Substitutions in a minibinder against a bacterial DNA repair methyltransferase

The target is a bacterial methylated-DNA--protein-cysteine methyltransferase.

Target sequence: MIYAFEFKTKTLSLDITVSDKYVEEIRIKNSDSKPFNYKDDIRLLSENDCSRLRHLSNLINLLDNYFSRKSTDFCEIPVNFAPYSYFSEGILKTLRNVKYGTTMSYKELARTAGYDERYSRACATALSINKTPIIIPCHRIIYSDGKPGGYSSGGGISLKIRLLAIEQNTNQLIA

Starting binder sequence: GARERVRRASALFDAAEAESEEAERRFFREQGEGSDLEAFQRNDPEFRRLEAKFMRRVNELARAEPNLRRVLRELGLA

The two are predicted to dock like this:
């Protein structure tokens, strides 16, 4: 069974889908965007129903903290890695341990995952297919020269800059 | 043997990466240096085909190369 829940902030809206075991996908959009229309076999949950799914309830609490600009760790939120290829799964599992408020280069990510730095382009591609941004913090990976890069799930460079600004405790995203 | 399989996989990796990089260079030559590369990479069907090929070569090489952290990850120890 797949369930859906919409998490809203002042500027962003997160369309979250979960199964009985995992958080399956997060889609990030501007808060004034139209609600996503789910297929008939997806159950839309209210806030009161979320307590029945512990992983969703935990995620909502962590998201509340995160968007309140509090240091937040999503490492215990269950993510389904089955959809990913061998390489991408390894990269994304490594990526989820990159800490709040820090950054890492694509080359450093490859090395940390146990791969030669020649794999850095492949890391960027793996990050672009991340179904659960924020939980798996693809926004924390930047080029070695400090540029944010273009490969980011769920919104490109603009969203990456916004999420990094949240973690830097800046006022750029509050307006 | 195993070493020859890794060498072939590595050569295919390099060739596929070069194809994707050349497609990006061609995009900038045709559209200009300020053009939106990310939108091109996301939407261009031929580029998507080249990147899918590249990622297949990546997975082939990654499986063929010995790697301690990779082995530990497969065993659930990392």
């Amino acid at each position: 069974m797949i369930y859906a829940f919409e998490f809203k902030t002042k500027t962003l809206s997160l369309d979250i889908t979960v199964s009985d075991k995992y958080v399956e996908e997060i889609r990030i959009k501007n808060s004034d965007s139209k609600p996503f229309n789910y297929k008939d076999d997806i159950r839309l949950l209210s806030e009161n129903d979320c307590s029945r799914l512990r992983h969703l309830s935990n995620l909502i609490n962590l998201l509340d903290n995160y968007f309140s600009r509090k240091s937040t760790d999503f490492c215990e939120i269950p993510v389904n890695f089955a959809p990913y290829s061998y390489f991408s799964e390894g990269i994304l599992k490594t990526l989820r341990n990159v800490k709040y408020g820090t950054t890492m280069s694509y080359k450093e990510l490859a090395r940390t995952a146990g791969y030669d730095e020649r794999y850095s382009r492949a890391c960027a591609t793996a990050l672009s297919i991340n179904k659960t941004p924020i939980i798996i913090p693809c926004h924390r990976i930047i080029y070695s020269d400090g540029k944010p890069g273009g490969y980011s799930s769920g919104g490109g460079i603009s969203l990456k800059i916004r999420l990094l600004a949240i973690e830097q405790n800046t006022n750029q995203l509050i307006a | 043997g195993a070493r020859e399989r890794v060498r072939r996989a590595s050569a295919l990796f390099d060739a596929a990466e070069a194809e994707s990089e050349e497609a990006e260079r061609r995009f900038f030559r045709e559209q200009g240096e300020g053009s939106d590369l990310e939108a091109f990479q996301r939407n261009d069907p031929e580029f998507r085909r080249l990147e899918a090929k590249f990622m297949r070569r990546v997975n082939e090489l990654a499986r063929a190369e010995p790697n301690l952290r990779r082995v530990l990850r497969e065993l659930g120890l990392a």

All structures and effects on binding described here are computed predictions, not measurements.

If S20E+E24D+F28L is applied to the starting binder, our first parent, predicted binding goes down sharply. In binder helix 1, Glu20 gains a salt bridge to target Arg121, the shorter Asp24 keeps one, and position 28 stays off the interface. Meanwhile, binder Glu17 stops resting against that arginine and binder Glu51 loses its salt bridge to it. The acidic side chains may be competing for the same partner, but the drop cannot be assigned to any single substitution.

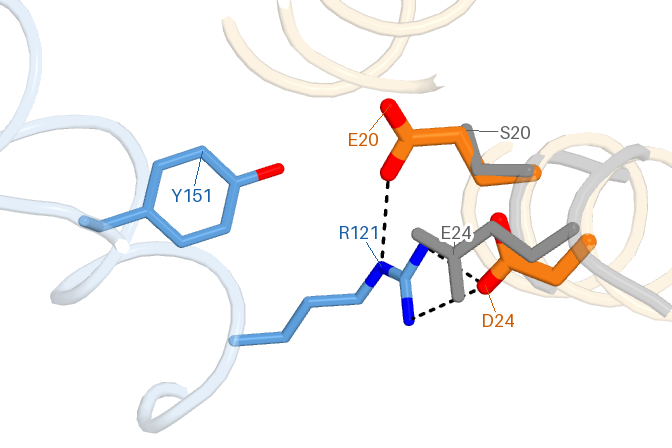
E24D and S20E beside target Arg121 and Tyr151, with old side chains in gray, new ones in orange and target residues in blue. Each close-up shows one of several predicted models, with close polar atoms joined by dashes; the text follows the consensus of the predictions, so the two can differ.

For the Q31N+Q41R+R63L mutant, predicted affinity improves, and it becomes the parent. Arg41, in binder helix 2, lies against target Tyr151 and hydrogen bonds to it as the glutamine did, although it brings a positive charge near target Arg121. In helix 3, Leu63 takes over the arginine's contact with target Tyr86, and a nonpolar side chain may suit that ring better. Binder position 31 makes no lasting contact, and binder Asn59 loses its hydrogen bond to target Ser85. The contacts do not reveal which substitution helps.

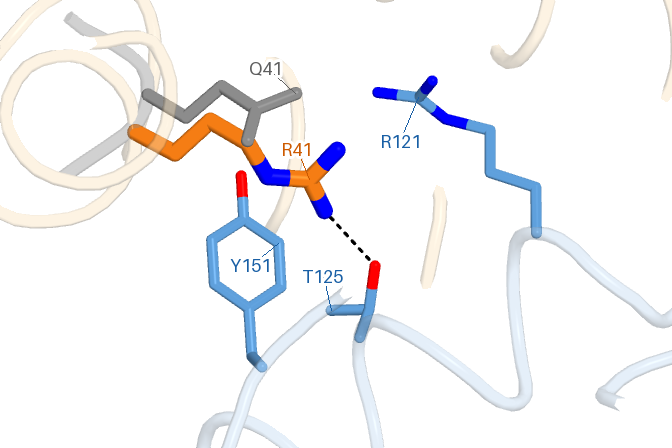
Q41R with target Arg121, Thr125 and Tyr151.

With E38V+F47W, modelled binding suffers, so the parent stays. Binder Glu38 lies against target Tyr151 and Gly156, whereas the shorter, branched valine meets Ser152 in the same loop. Binder Trp47 only grazes target Arg121, like the phenylalanine before it, so its extra bulk seems to add little. Binder Glu51 also trades its polar bonds to target Arg121 and Thr125 for simple packing against Thr125.

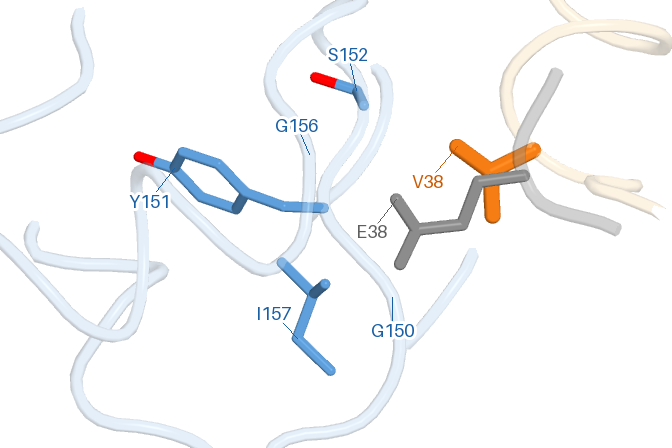
E38V with target Gly150, Tyr151, Ser152 and Gly156.

The mutant E51A+L61F+R69V is classed as strongly affinity-reducing in the prediction. In the parent's helix 3, Glu51 bonds to target Arg121 and Thr125, Leu61 sits against target Tyr119, and Arg69 only brushes target Ala113. The mutant cannot be placed reliably on the target, so its contacts are unknown. Removing most of the side chain at 51 or crowding the tyrosine with a rigid ring could each contribute.

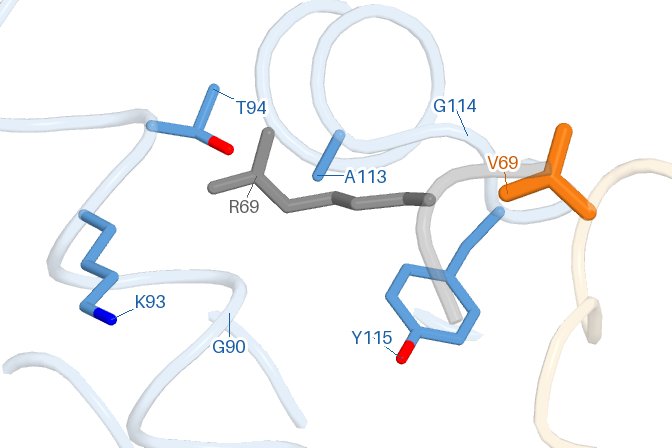
R69V, overlaid on the parent's pose, near target Ala113, Gly114 and Tyr115.

The S20E+F47W+A62T mutant is predicted to bind far less avidly than the parent. Binder Glu20 again forms a salt bridge with target Arg121 as binder Glu51 loses its own, and Trp47 finds no stable partner. The parent's Ala62, in helix 3, nestles among target Tyr86, Phe87 and Tyr115, but threonine loses the Phe87 contact. A branched, partly polar side chain may fit poorly among these rings, though it is not tested alone.

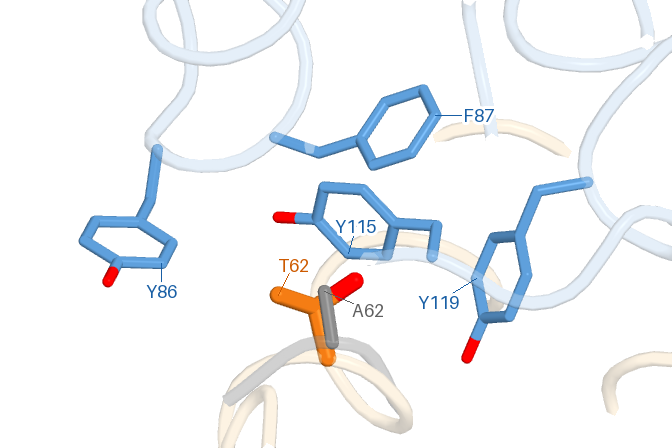
A62T among target Tyr86, Phe87, Tyr115 and Tyr119.

If L61Q+E65N+R70Y is applied to the parent, binding is expected to fall steeply. The parent holds target Tyr119 through the nonpolar surface of Leu61 and a hydrogen bond from Glu65, while its Arg70 leans on target Tyr86. No dependable arrangement emerges for the mutant. Plausibly, a polar glutamine and a shorter asparagine loosen the hold on Tyr119, although the new ring at binder position 70 may matter too.

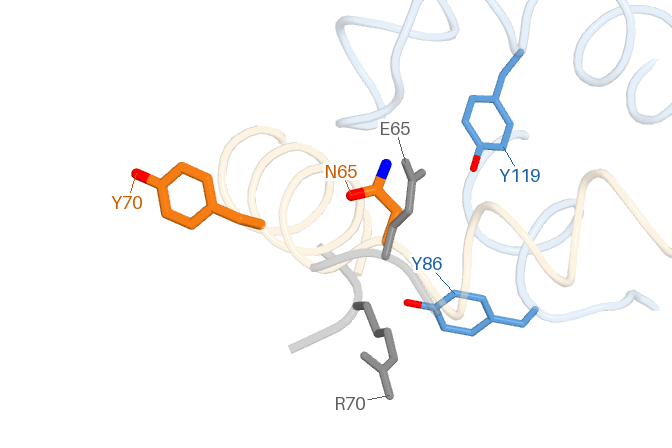
R70Y and E65N, overlaid on the parent's pose, with target Tyr86 and Tyr119.

For E38K+N67G+A78E, computed affinity declines greatly. With its charge reversed, binder position 38 no longer touches target Tyr151 and Gly156. Binder Asn67 contacts target Gly114 and hydrogen bonds to its backbone; glycine does neither and may also loosen helix 3. Binder Arg70 leaves target Tyr86, while the terminal position 78 remains out of contact. The cost may come from weakening separate parts of the interface at once.

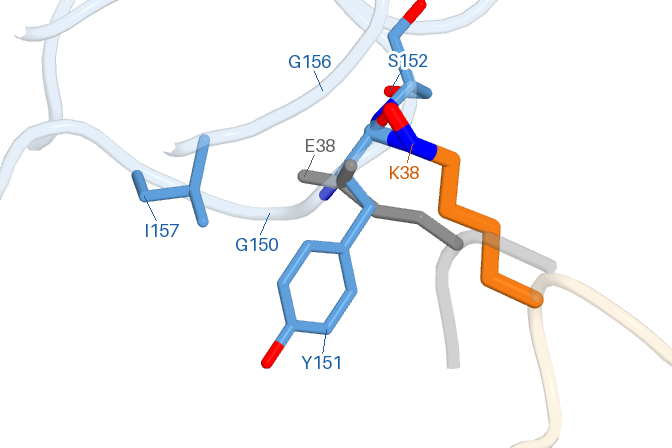
E38K beside target Gly150, Tyr151, Ser152 and Gly156.

In the case of E24Y+L61E, predicted binding suffers badly. Binder Tyr24 lies against target Arg121 but cannot replace the glutamate's salt bridge. Binder Glu61 swaps the leucine's packing against target Tyr119 for a hydrogen bond, and adds a salt bridge to target Arg118. The binder also shifts, and its Glu17 comes away from Arg121. New polar bonds need not be gains: a charged group must shed water to form them, and they may not repay the lost nonpolar contact.

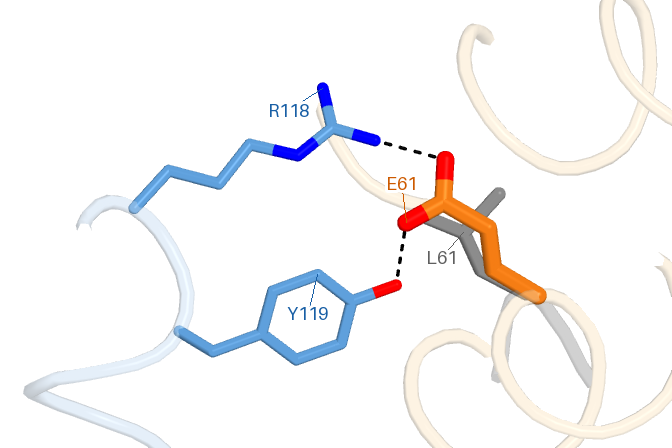
L61E with target Arg118 and Tyr119.

The A62V+N67R mutant is expected to bind much less tightly than the parent. Binder Val62 keeps target Tyr86 and Tyr115 but touches Tyr119 in place of Phe87. Binder Arg67 loses the asparagine's hold on target Gly114, and binder Arg70 leaves Tyr86. Valine is shaped like threonine without being polar, so their shared loss of Phe87 suggests a problem of size or branching.

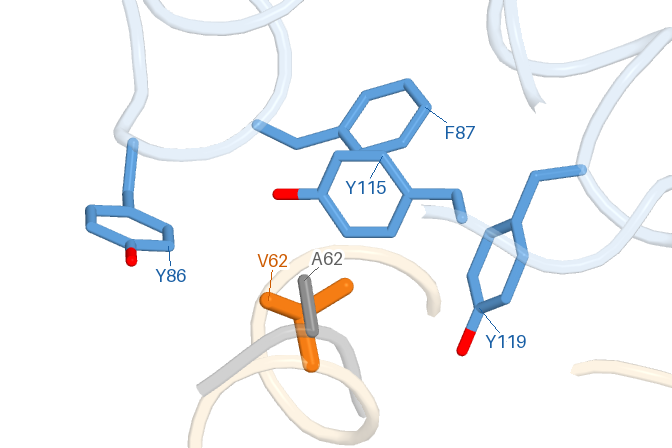
A62V among target Tyr86, Phe87, Tyr115 and Tyr119.

The prediction classes E38A+R41Q+E51T as affinity-reducing. Binder Ala38 and Gln41 make no lasting contact, so helix 2 gives up its hold around target Tyr151. Binder Thr51 merely skims target Thr125, where the longer, charged glutamate bonded to both Thr125 and Arg121. Each replacement is shorter than the original, and lost reach is a reasonable explanation.

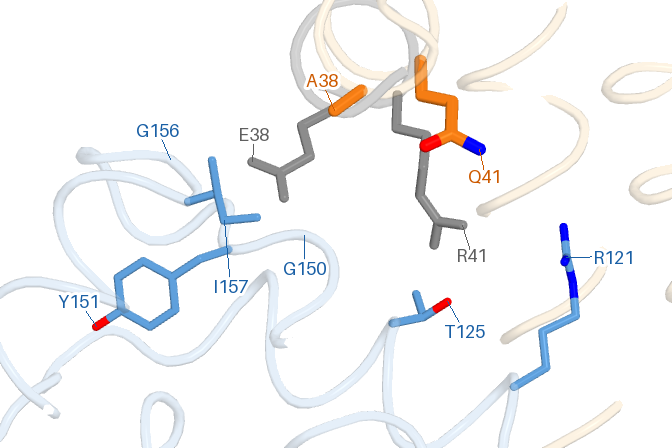
E38A and R41Q with target Arg121, Thr125, Tyr151 and Gly156.

If D14E+M55F is introduced, modelled binding drops heavily. In the parent, Asp14 forms a salt bridge with target Arg118, and Met55 fits against target Phe87, Ala122 and Thr125. The mutant's placement is too uncertain to read contacts from. Both substitutions look conservative, yet glutamate carries its charge farther out, and a rigid phenylalanine may not follow a surface as flexible methionine does.

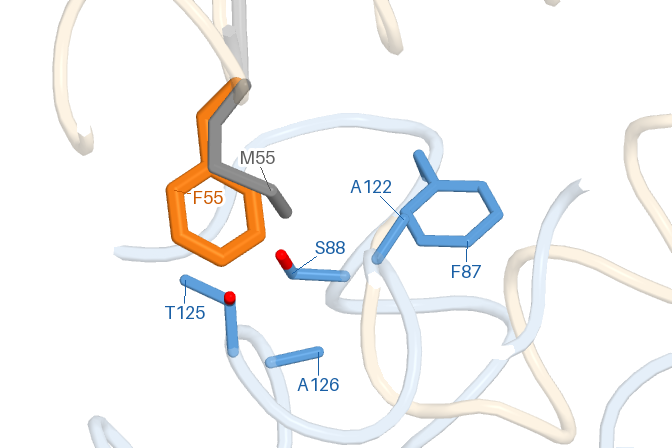
M55F, overlaid on the parent's pose, with target Phe87, Ala122, Thr125 and Ala126.

For the S20E+A62V+L63K mutant, predicted affinity declines. Binder Val62 again exchanges target Phe87 for Tyr119, and binder Lys63 loses the leucine's contact with target Tyr86. Binder Glu20 once more replaces Glu51 in a salt bridge to target Arg121, and binder Asn59 regains its hydrogen bond to target Ser85. A poorer fit against the target's aromatic rings is a plausible cause.

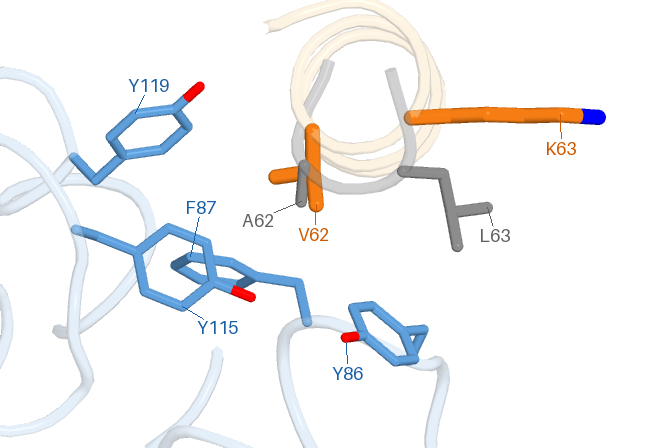
A62V and L63K with target Tyr86, Phe87, Tyr115 and Tyr119.

As for F47R+E51D, computed binding suffers severely. Binder Asp51 keeps the negative charge but, being shorter, reaches neither target Arg121 nor Thr125. Binder Arg47 loses even the phenylalanine's faint contact with Arg121. Farther away, binder Phe13 parts from target Arg118 and binder Met55 from target Ala122. Charge alone may be insufficient at position 51, though the new arginine could share the blame.

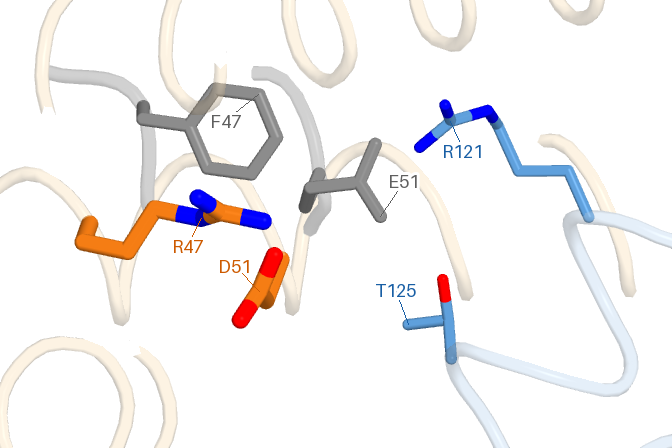
E51D and F47R with target Arg121 and Thr125.

The E38A+E51T mutant is predicted to bind far more weakly than the parent. Binder Ala38 only brushes target Ser128 and Ser152, binder Thr51 hardly reaches target Thr125, and binder Met55 loses target Ala122. The same pair did less harm when accompanied by R41Q, so losing Arg41 was probably not behind that earlier decline. The pair is damaging by itself.

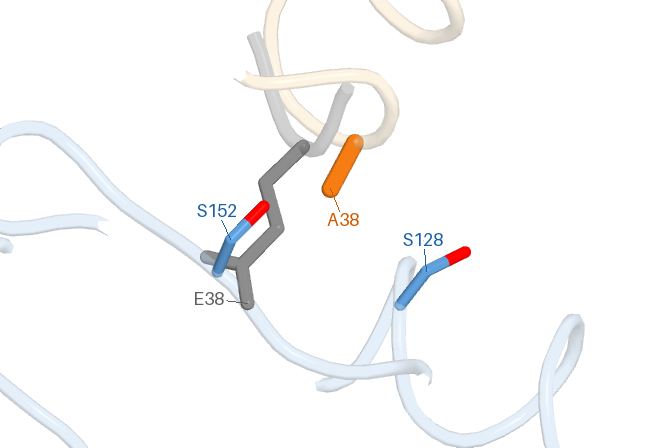
E38A near target Ser128 and Ser152, with the parent overlaid on the mutant's pose.

The mutant F13Q+A62V is classed as strongly reducing predicted affinity. The parent's Phe13, in helix 1, spreads its ring against target Arg118 and Tyr119, a broad nonpolar contact that glutamine would struggle to supply. Valine also enlarges the small side chain at binder position 62. With no trustworthy model of this complex, their contributions cannot be separated.

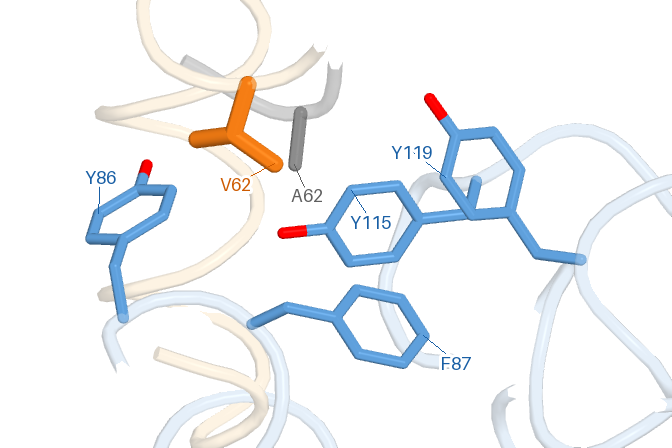
A62V, overlaid on the parent's pose, with target Tyr86, Phe87, Tyr115 and Tyr119.

If S20E+P66A is applied, predicted binding goes up, and this mutant becomes the parent. Where serine scarcely reached target Arg121, binder Glu20 now lies along it as well as forming a salt bridge. Binder Glu51 gives up its polar bonds but settles against target Thr125, so those bonds appear dispensable. Binder Ala66 only grazes target Tyr86, yet replacing proline may let helix 3 form more regularly, and neighboring Glu65 now adds packing against target Tyr119. S20E also appeared in mutants that fared worse, so its companions matter, and neither substitution earns the credit alone.

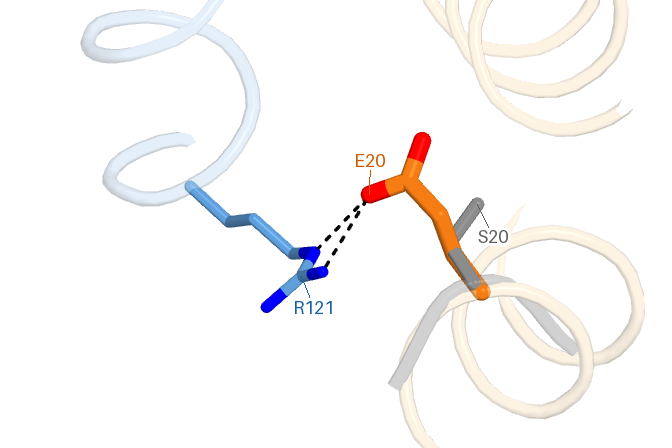
S20E beside target Arg121.

For S10D+E21Q+N59A, modelled affinity declines steeply from the new parent. Binder Asp10 turns a hydrogen bond with target Arg118 into a salt bridge, and binder position 21 stays at the fringe of target Arg121. Binder Ala59 cannot make the asparagine's hydrogen bonds to the backbone of target Tyr86 and Phe87. Such bonds depend on precise geometry and may fix helix 3 in place, making their loss a likely, though unisolated, cause.

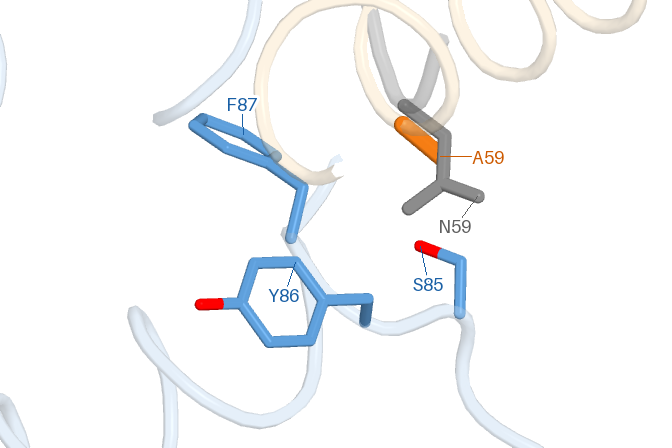
N59A with target Ser85, Tyr86 and Phe87.

The A11G+R41Q mutant is expected to bind about as well as the parent, which is kept. Binder position 11 has no lasting contact either way. Binder Gln41 loses the arginine's interactions with target Tyr151 but also removes a positive charge from beside target Arg121. These effects may roughly cancel.

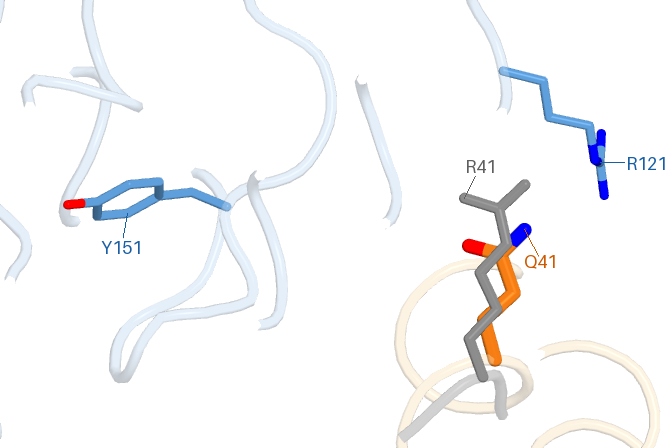
R41Q with target Arg121 and Tyr151.

The best design overall carries S20E+Q31N+Q41R+R63L+P66A. It is predicted to bind far better than the starting binder, and its interface is modelled with confidence.

Final binder sequence: GARERVRRASALFDAAEAEEEEAERRFFRENGEGSDLEAFRRNDPEFRRLEAKFMRRVNELALAEANLRRVLRELGLA

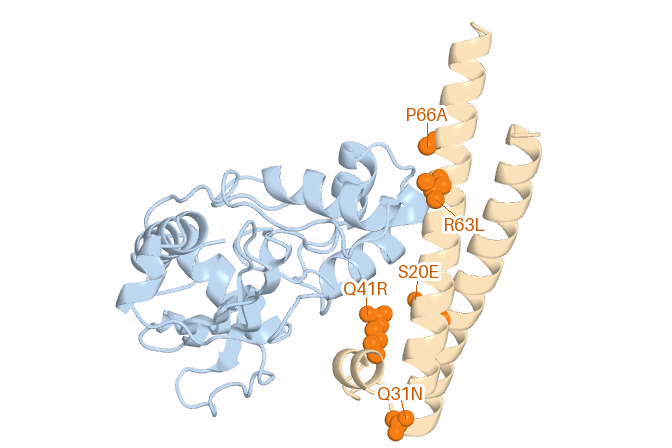
The whole final complex, with the target in pale blue, the binder in pale orange and side chains that differ from the start as orange spheres.

The predictions favor a binder whose helix 3 lays well-fitted nonpolar side chains over target Tyr86, Phe87, Tyr115, Tyr119 and Ala122. Binder Phe54, Met55, Val58, Leu61 and Leu63 supply that surface, along with a small alanine at 62. Around it, binder Asn59 hydrogen bonds to the target backbone, Glu65 bonds to target Tyr119, and Glu51 is long enough to reach target Thr125. In helix 1, the favored design meets target Arg118 with Ser10, Phe13 and Asp14, and surrounds target Arg121 with Glu17, Glu20 and Glu24. In helix 2, it keeps Glu38 against the target loop around Gly150, while position 41 appears to accept arginine or glutamine.

Because substitutions came in groups, advice on single positions is an inference. The predictions disfavor branched residues at binder position 62, polar replacements for Phe13 or Leu61, shorter side chains at 51 or 59, and replacing Glu38 or Asn67. They favor alanine over proline at 66, at least alongside Glu20. Above all, they favor preserving close packing and the hydrogen bonds from binder Asn59, since mutants that added a salt bridge while disturbing these fared worse.